# Mutating a minibinder against a rotifer inositol-phosphate phosphatase

A tryptophan, with its broad aromatic ring, is the most distinctive residue of this site on the inositol-phosphate phosphatase from Rotaria sp. Silwood2. Nearby helices supply small alanines, larger hydrophobic side chains and acidic groups. The binder has 64 residues, forming an arginine-rich N-terminal loop and two helices. Every structure and outcome here is a computed prediction, untested by experiment.

Target, possibly one domain of the enzyme: MFFFVLIDLGLSQVAGEYGSNREPEVLTAKCHNLRVIIEKVHSVRAIGSAAMNLCMVAEGSCDAYFEYGIHIWDYAAGDLIAREAGAYTCDPSGGPLNLLHRCILCTATKQLAGQISPLLTHVNFPDD

Starting binder: SRRRRGRLTRATLKRLIRKESAEIRALDSFLRSTSDPKNREIVRKFRRNAIVARDILRRFLAAR

A model of the two together, with the target as the first chain:
Amino acid sequence: MFFFVLIDLGLSQVAGEYGSNREPEVLTAKCHNLRVIIEKVHSVRAIGSAAMNLCMVAEGSCDAYFEYGIHIWDYAAGDLIAREAGAYTCDPSGGPLNLLHRCILCTATKQLAGQISPLLTHVNFPDD
Amino acid sequence: SRRRRGRLTRATLKRLIRKESAEIRALDSFLRSTSDPKNREIVRKFRRNAIVARDILRRFLAAR
């Protein structure tokens, strides 16, 4: 199980976004998440748009995308598109997605979400 | 990967583009009937994102 999971993650292409939020605590978590993900995946991309990144996972060009600090209007449409394409969306902590919590993990498969979620330092934001 | 690219068939892309277009029309209708500046600004943000998403889907469809 763990070996297979690591091999799958090692072949994954992940979109991680850094956004404009530079608050020290948020920045520290984002840097930690970037370092941990870079150490384990094939490549990391930063495209700057929640809509584009969710559509790319839906289309199959990316294996995973996560972001903290987005607003519901940034990712509500992309969440639907990804789910309609058979991708998996959730809270980055592994629970069900709540668009008001201003964070998302979107993955090609639920198994991949289970591999990525434990690696992340989670950040909370006021609800939208 | 090639298996992931097969998830968005032409039929699914056309259906999702239609959904986004209908949402944009609904948001336009709401903007015509709403005067609260805060609500209007929020709705414009949803509308902008829906247009971006539709544009991306149109590009995927054109590439099929």

All mutations are in the binder. Each mutant is built on, and compared with, the working design, meaning the best so far.

## R64N

R64, at the binder's C-terminus, forms a salt bridge with target E59. Replacing it with asparagine leaves computed binding about level, and the starting binder remains the working design. N64 has no lasting contact with the target, so the bridge probably contributes little, as is common for exposed charge pairs.

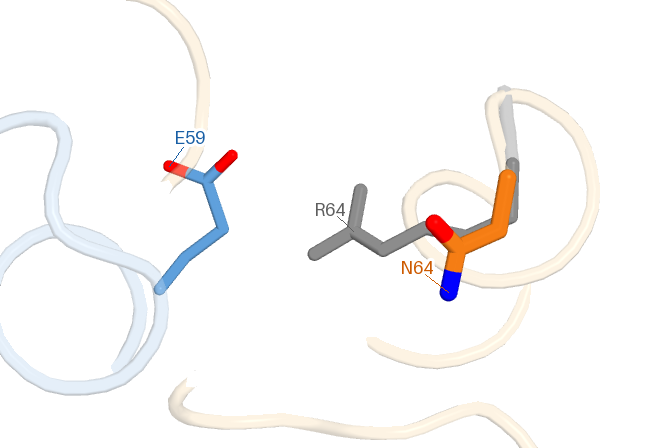
R64N beside target E59, with the old side chain gray, the new one orange and target residues blue. Each close-up shows one of several predicted models, with close polar atoms joined by dashes; a bond that most other predictions lack is treated as absent in the text.

## A53Q

A53, in helix 2, only grazes target A77 and I81. The glutamine mutant is predicted to bind about equally well and is not kept. Q53 lies against target A51 and I81 and hydrogen bonds to the A51 backbone, but binder N49 loses its bond to the backbone of target D74. Gain and loss may cancel.

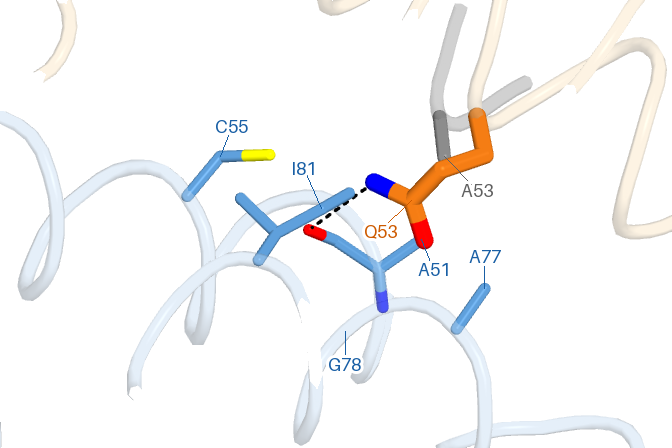
A53Q among target A51, C55, A77, G78 and I81.

## L16F

L16, in helix 1, rests on target I81 and E84. With phenylalanine here, the mutant is a poorer predicted binder and is dropped. It cannot be placed reliably on the target. A rigid ring may be too bulky for a space that suits leucine.

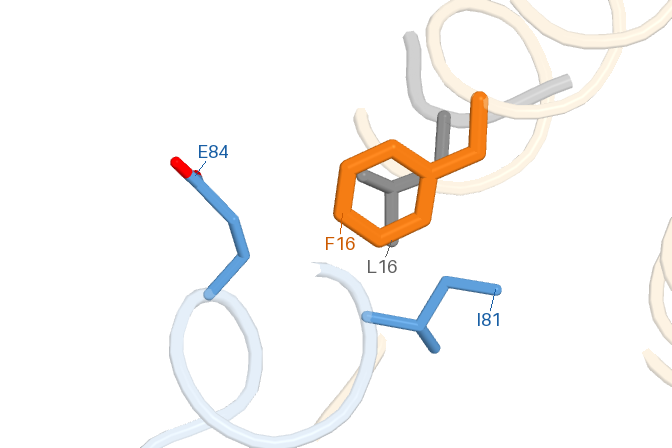
L16F near target I81 and E84.

## L8F/L57Y

L8, in the N-terminal loop, lies against target A58, E59 and A85, while L57 in helix 2 meets target I81. Making both aromatic sends computed binding sharply down, and the mutant is discarded. Its position on the target is uncertain. Crowding is plausible, from either ring or both.

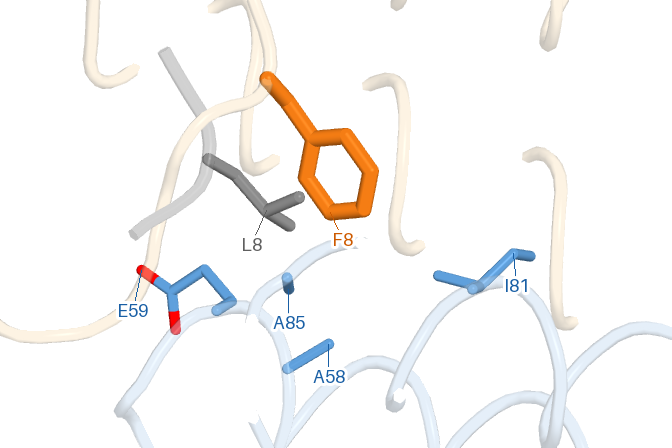
L8F with target A58, E59, I81 and A85.

## R32A/F46A

R32, in helix 1, has no persistent target contact, whereas F46 in helix 2 sits against target I72 and W73. The double alanine mutant is predicted to bind worse and is set aside. No dependable binding arrangement emerges. Losing the ring beside the tryptophan could explain this, but the mutations are not tested separately.

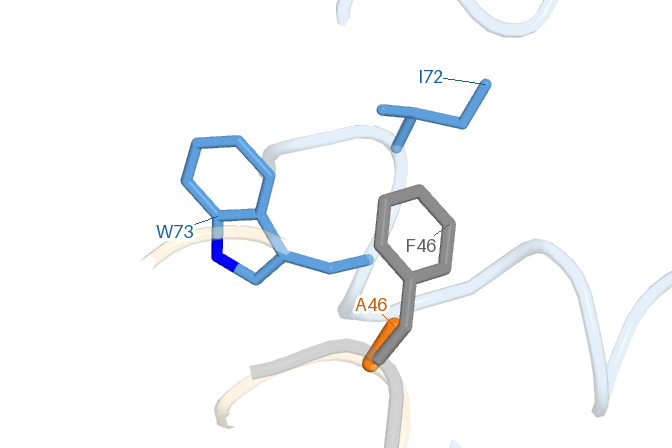
F46A beside target I72 and W73.

## F60L/R64L

F60, late in helix 2, covers target C55 and E59, and R64 pairs with the same glutamate. When both become leucine, computed binding goes down, so neither is kept. The modelled complex is unreliable. Since R64N is tolerated, the smaller side chain at 60 is a suspect, though leucine at 64 could carry its own cost.

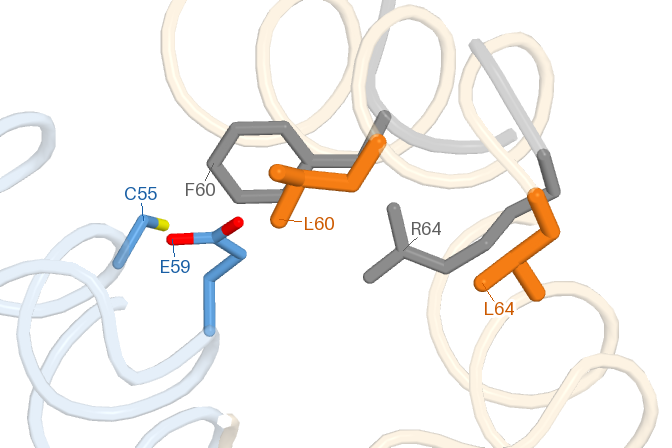
F60L/R64L near target C55 and E59.

## N49S/L57R

N49, in helix 2, touches target W73 and D74 and hydrogen bonds to the D74 backbone. L57 contacts target I81. This serine and arginine mutant is a much poorer predicted binder and is rejected. How it would sit is unclear. Serine may lack reach, and arginine may bring a charge onto a hydrophobic patch, but their effects cannot be separated.

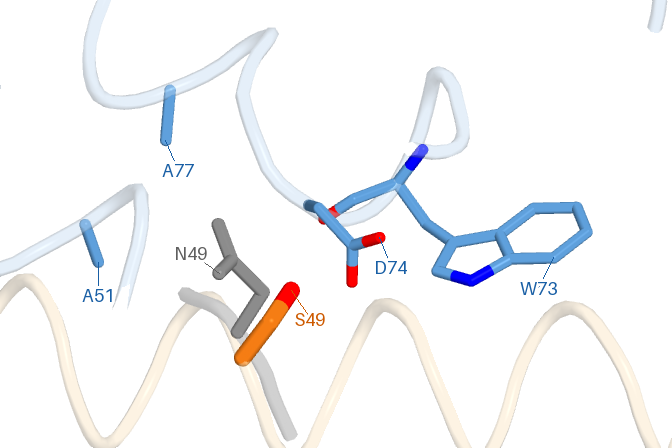
N49S, laid onto the earlier design's pose, with target A51, W73, D74 and A77.

## S1H

S1 begins the N-terminal loop and has no regular partner on the target. Histidine makes no appreciable difference to computed binding, and serine stays. H1 finds no partner either, consistent with a mobile chain end.

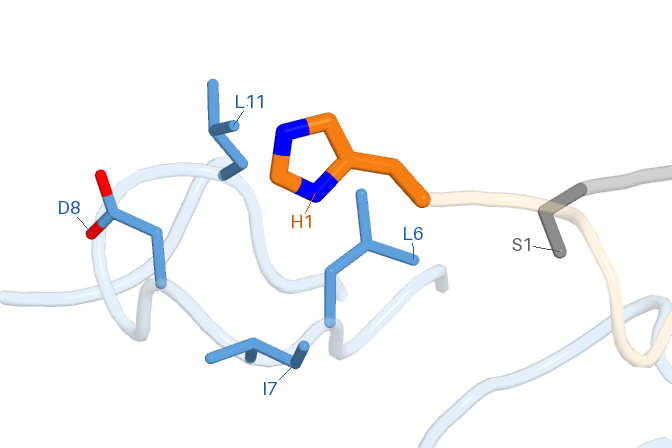
S1H near target L6, I7, D8 and L11, with the old binder laid onto the new pose.

## R64K

Here lysine replaces the terminal arginine that pairs with target E59. The mutant is predicted to bind much as before and is not adopted. Despite its positive charge, K64 does not maintain the bridge, again suggesting that this contact is dispensable.

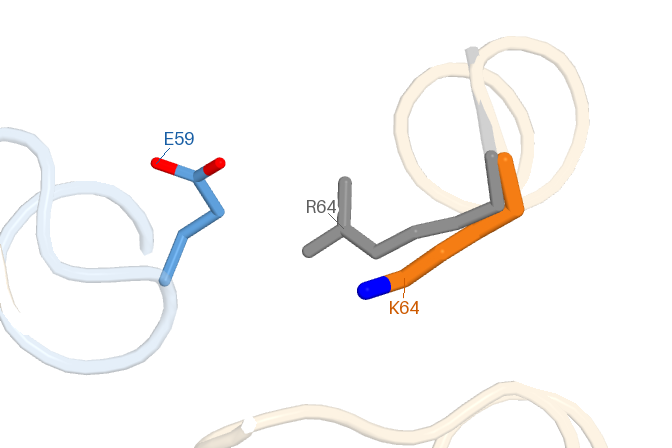
R64K beside target E59.

## N49K

This mutation puts lysine in place of the asparagine that touches target W73 and bonds to the backbone of target D74. Computed binding holds steady, and N49 is retained. K49 still lies against both residues but exchanges the backbone bond for a salt bridge with D74, apparently an even trade.

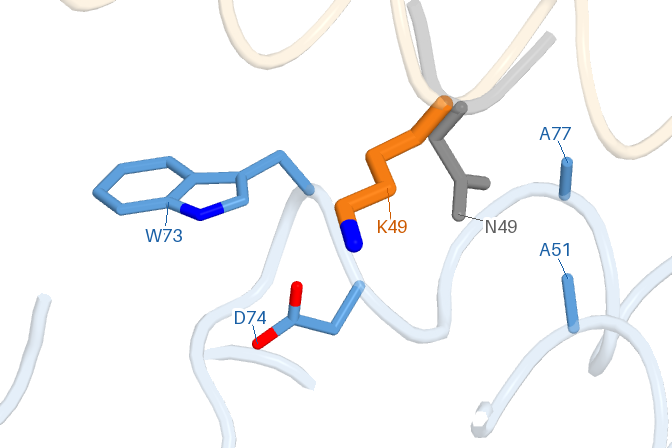
N49K with target A51, W73, D74 and A77.

## R15Y/V52R

R15, in helix 1, forms a salt bridge with target E84, and V52 in helix 2 just brushes target A51. With tyrosine and arginine in their places, the mutant is predicted to bind far worse and is abandoned. It has no trustworthy placement. Tyrosine cannot form the salt bridge, and arginine may fit poorly at 52, so either could be responsible.

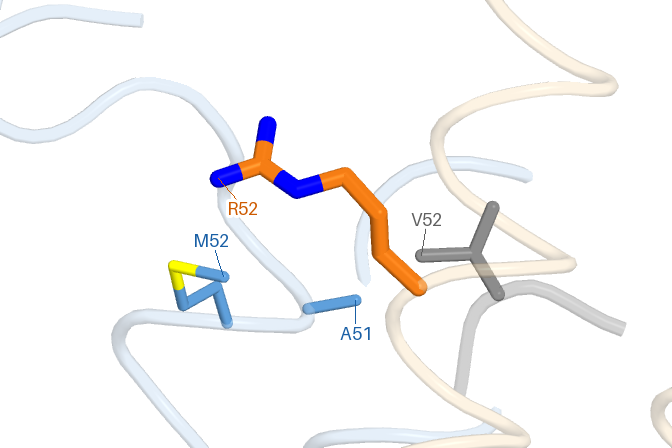
V52R near target A51 and M52.

## R2P/V43A

Neither R2 in the loop nor V43 in helix 2 makes sustained contact with the target. The proline and alanine mutant is a better predicted binder and becomes the working design. The new residues also stay off the target, so contacts do not explain the gain. Proline restricts a loop and alanine favors a helix, so the effect may lie within the binder.

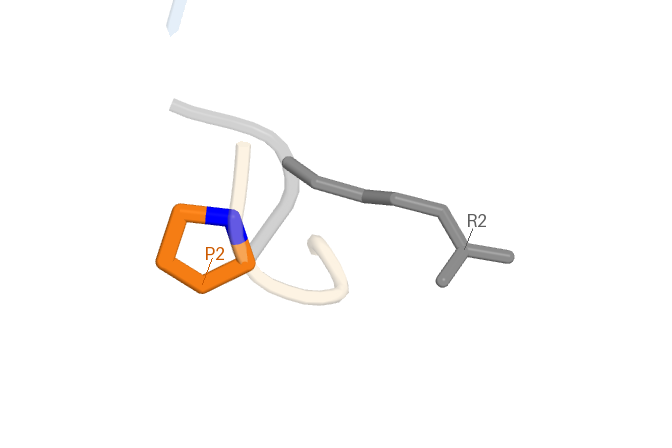
R2P, with no target residue close enough to be drawn.

## R7H/R64I

In the working design, loop residue R7 hydrogen bonds to the backbone of target A108, and R64 pairs with target E59. Computed binding falls with histidine and isoleucine, and both are dropped. H7 instead forms a backbone-to-backbone bond with target A85, while I64 has no stable contact. Losing arginine's reach or charge at 7 may matter, although this pair cannot establish that.

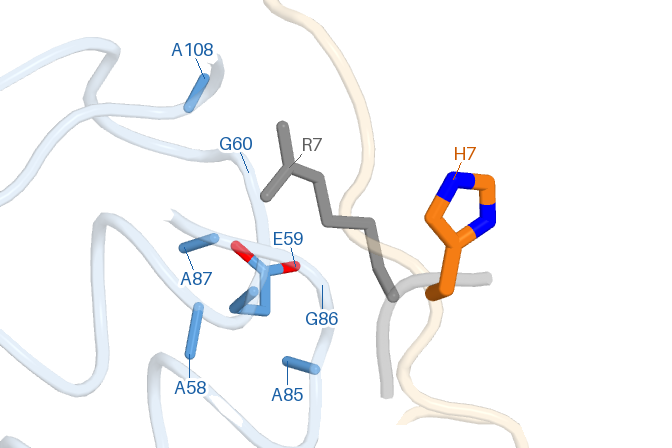
R7H among target A58, E59, G60, A85, G86, A87 and A108.

## R3H/V52E

Loop residue R3 has no settled target contact, and V52 only skims target A51. With histidine and glutamate, computed binding goes up, and both mutations enter the working design. H3 lies against target D8, D63 and L112. E52 meets target A51 and hydrogen bonds to target S49. Binder S1 also gains a hydrogen bond to target D63, and binder N49 gains one to the backbone of target W73. Both mutated positions now engage the target, so either may contribute.

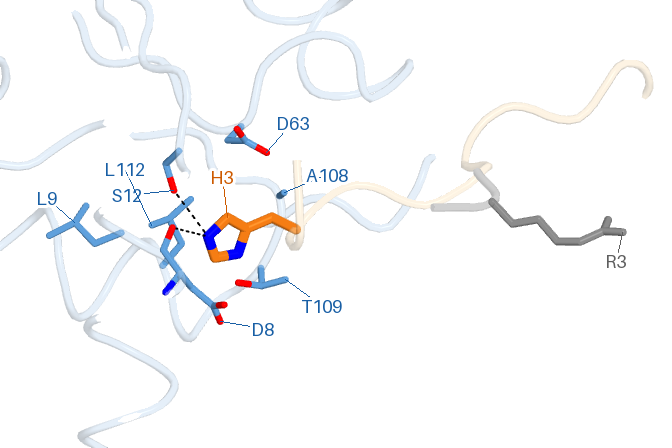
R3H near target D8, D63, A108, T109 and L112, with the old binder laid onto the new pose.

## L8M

Methionine now replaces the loop leucine that rests on target A58, E59 and A85. This mutant is predicted to bind far better and takes over as the working design. M8 keeps those contacts and adds a hydrogen bond from its backbone to target E59. Binder R4 regains a salt bridge with target D63 seen in the starting design, and binder R5 bonds to the backbones of target A58 and A85. Methionine, unbranched and flexible, probably lets the loop settle more snugly than leucine does.

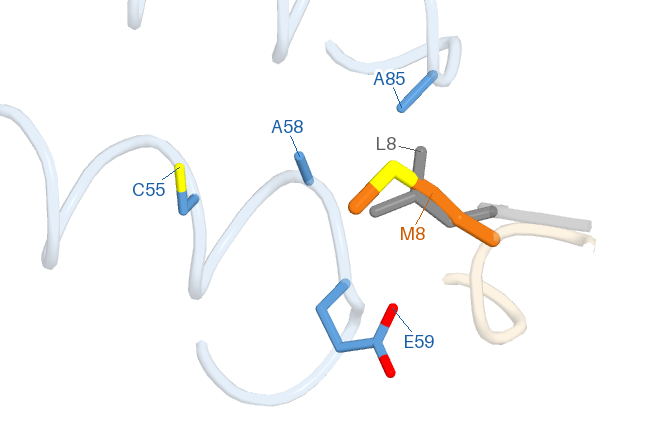
L8M with target C55, A58, E59 and A85.

## R7N

R7 now lies along target E59 and forms a salt bridge with it. Asparagine makes a much poorer predicted binder, so arginine stays. N7 scarcely reaches target A58 and A85. Binder R4 also loses its bond to the backbone of target G60, its packing against target S61 and its bridge to target D63. A long, positive side chain at 7 seems to steady the surrounding loop, which would also fit the R7H/R64I result.

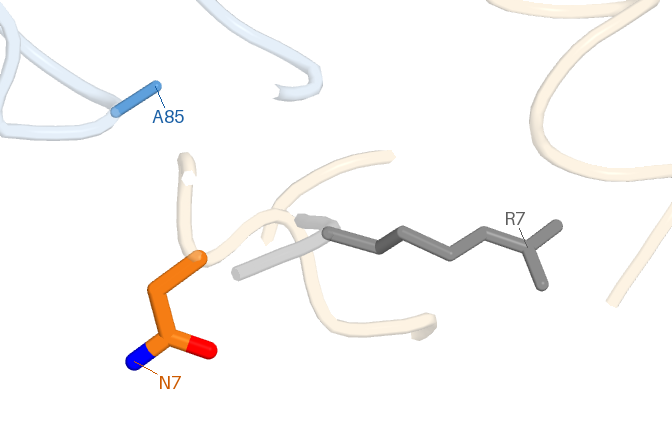
R7N near target A85, with the old binder laid onto the new pose.

## R5S/I42V

Loop residue R5 bonds to the backbones of target A58 and A85 and spreads over target A85, G86, A87 and A108. I42, in helix 2, touches target W73. Shortening them to serine and valine leaves computed binding essentially unchanged, and the working design stands. V42 still reaches the tryptophan, while S5 loses steady contact. Extensive as they look, the R5 contacts appear to be expendable.

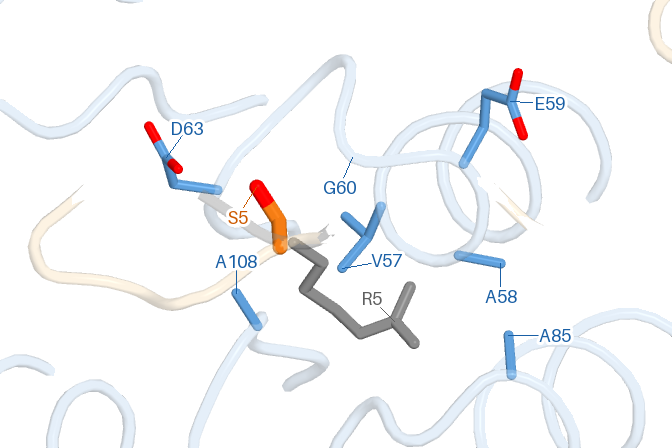
R5S among target V57, A58, E59, G60, D63, A85 and A108.

## F46V/R59P

F46 rests on target I72 and W73, while binder R59 in helix 2 has no consistent target contact. With valine and proline, computed binding goes down steeply, and the mutant is discarded. V46 reaches only W73, and P59 stays off the target. Binder H3 gains contact with target D63, but binder R4 loses its bridge there and binder R5 loses its bonds to the target backbone. Reduced packing at 46 and a helix disrupted by proline are both plausible causes.

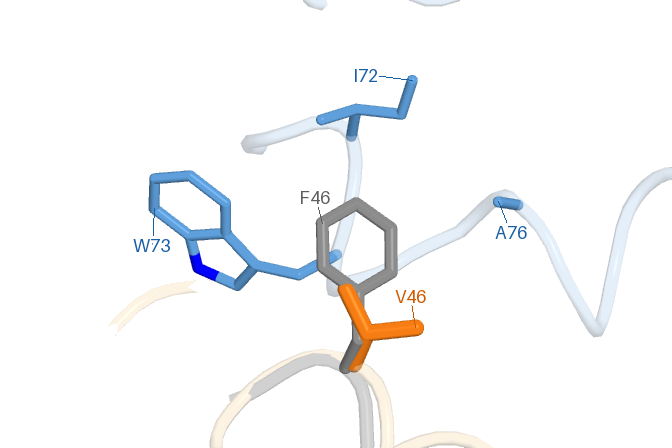
F46V beside target I72, W73 and A76.

## K19Q/F60L

K19, in helix 1, lightly touches target L80, and F60 covers target C55 and E59. The glutamine and leucine mutant is predicted to bind worse and is not carried forward. Q19 settles against target L80, but L60 keeps only target E59, and binder R4 no longer packs against target S61. Both mutants containing F60L fare worse, suggesting a role for the ring, though it is never changed alone.

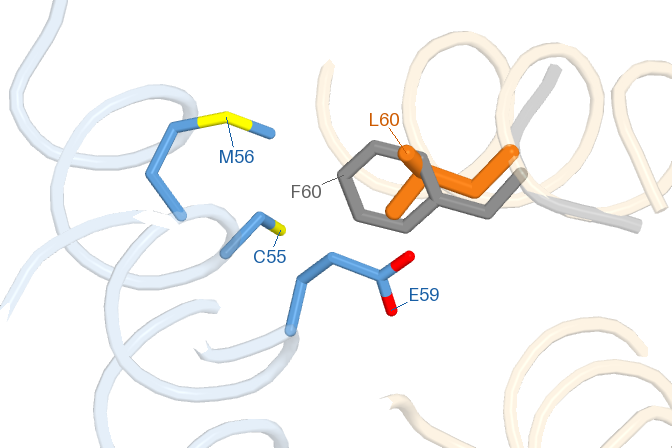
F60L with target C55, M56 and E59.

## The final design

The best design overall carries R2P/R3H/L8M/V43A/V52E. It is a far better predicted binder than the starting sequence, and its interface is modelled with confidence.

Final binder: SPHRRGRMTRATLKRLIRKESAEIRALDSFLRSTSDPKNREIARKFRRNAIEARDILRRFLAAR

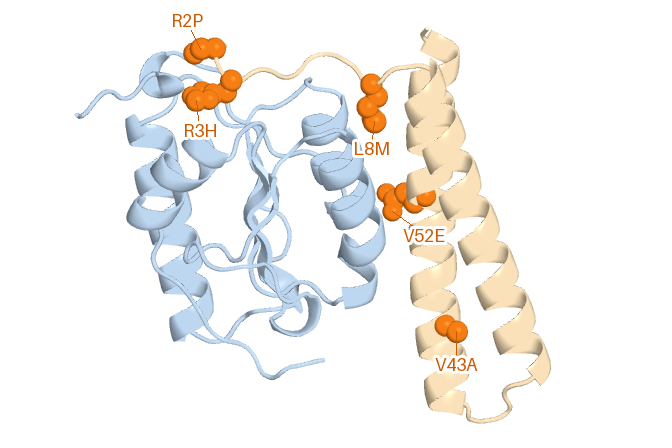
The whole final complex, with the target pale blue, the binder pale orange and side chains that differ from the start as orange spheres.

## What this target wants

The predictions favor a loop seated against target A58, E59, D63 and A85. The clearest evidence is for flexible, hydrophobic methionine at binder position 8 and long, positive arginine at 7. Binder R4 adds a salt bridge to target D63.

Along the helices, the favored design keeps leucines at 16 and 57 against target I81, and I56 against target A51, M52 and C55. It places F46 against target I72 and W73, F60 over target C55, and R15 opposite target E84. Of these, only L16 is mutated alone, so the other preferences are less certain. H3 near target L112 and E52 beside target S49 are favored as a pair, as are P2 and A43 away from the interface.

Binder positions 1, 5, 42, 53 and 64 tolerate the neutral changes described above, and 49 accepts asparagine or lysine beside target D74. The predictions argue against a short, uncharged residue at 7 and phenylalanine at 16. More tentatively, they discourage aromatic rings at 8 or 57, arginine at 52 or 57, smaller side chains at 46 or 60, and proline within helix 2.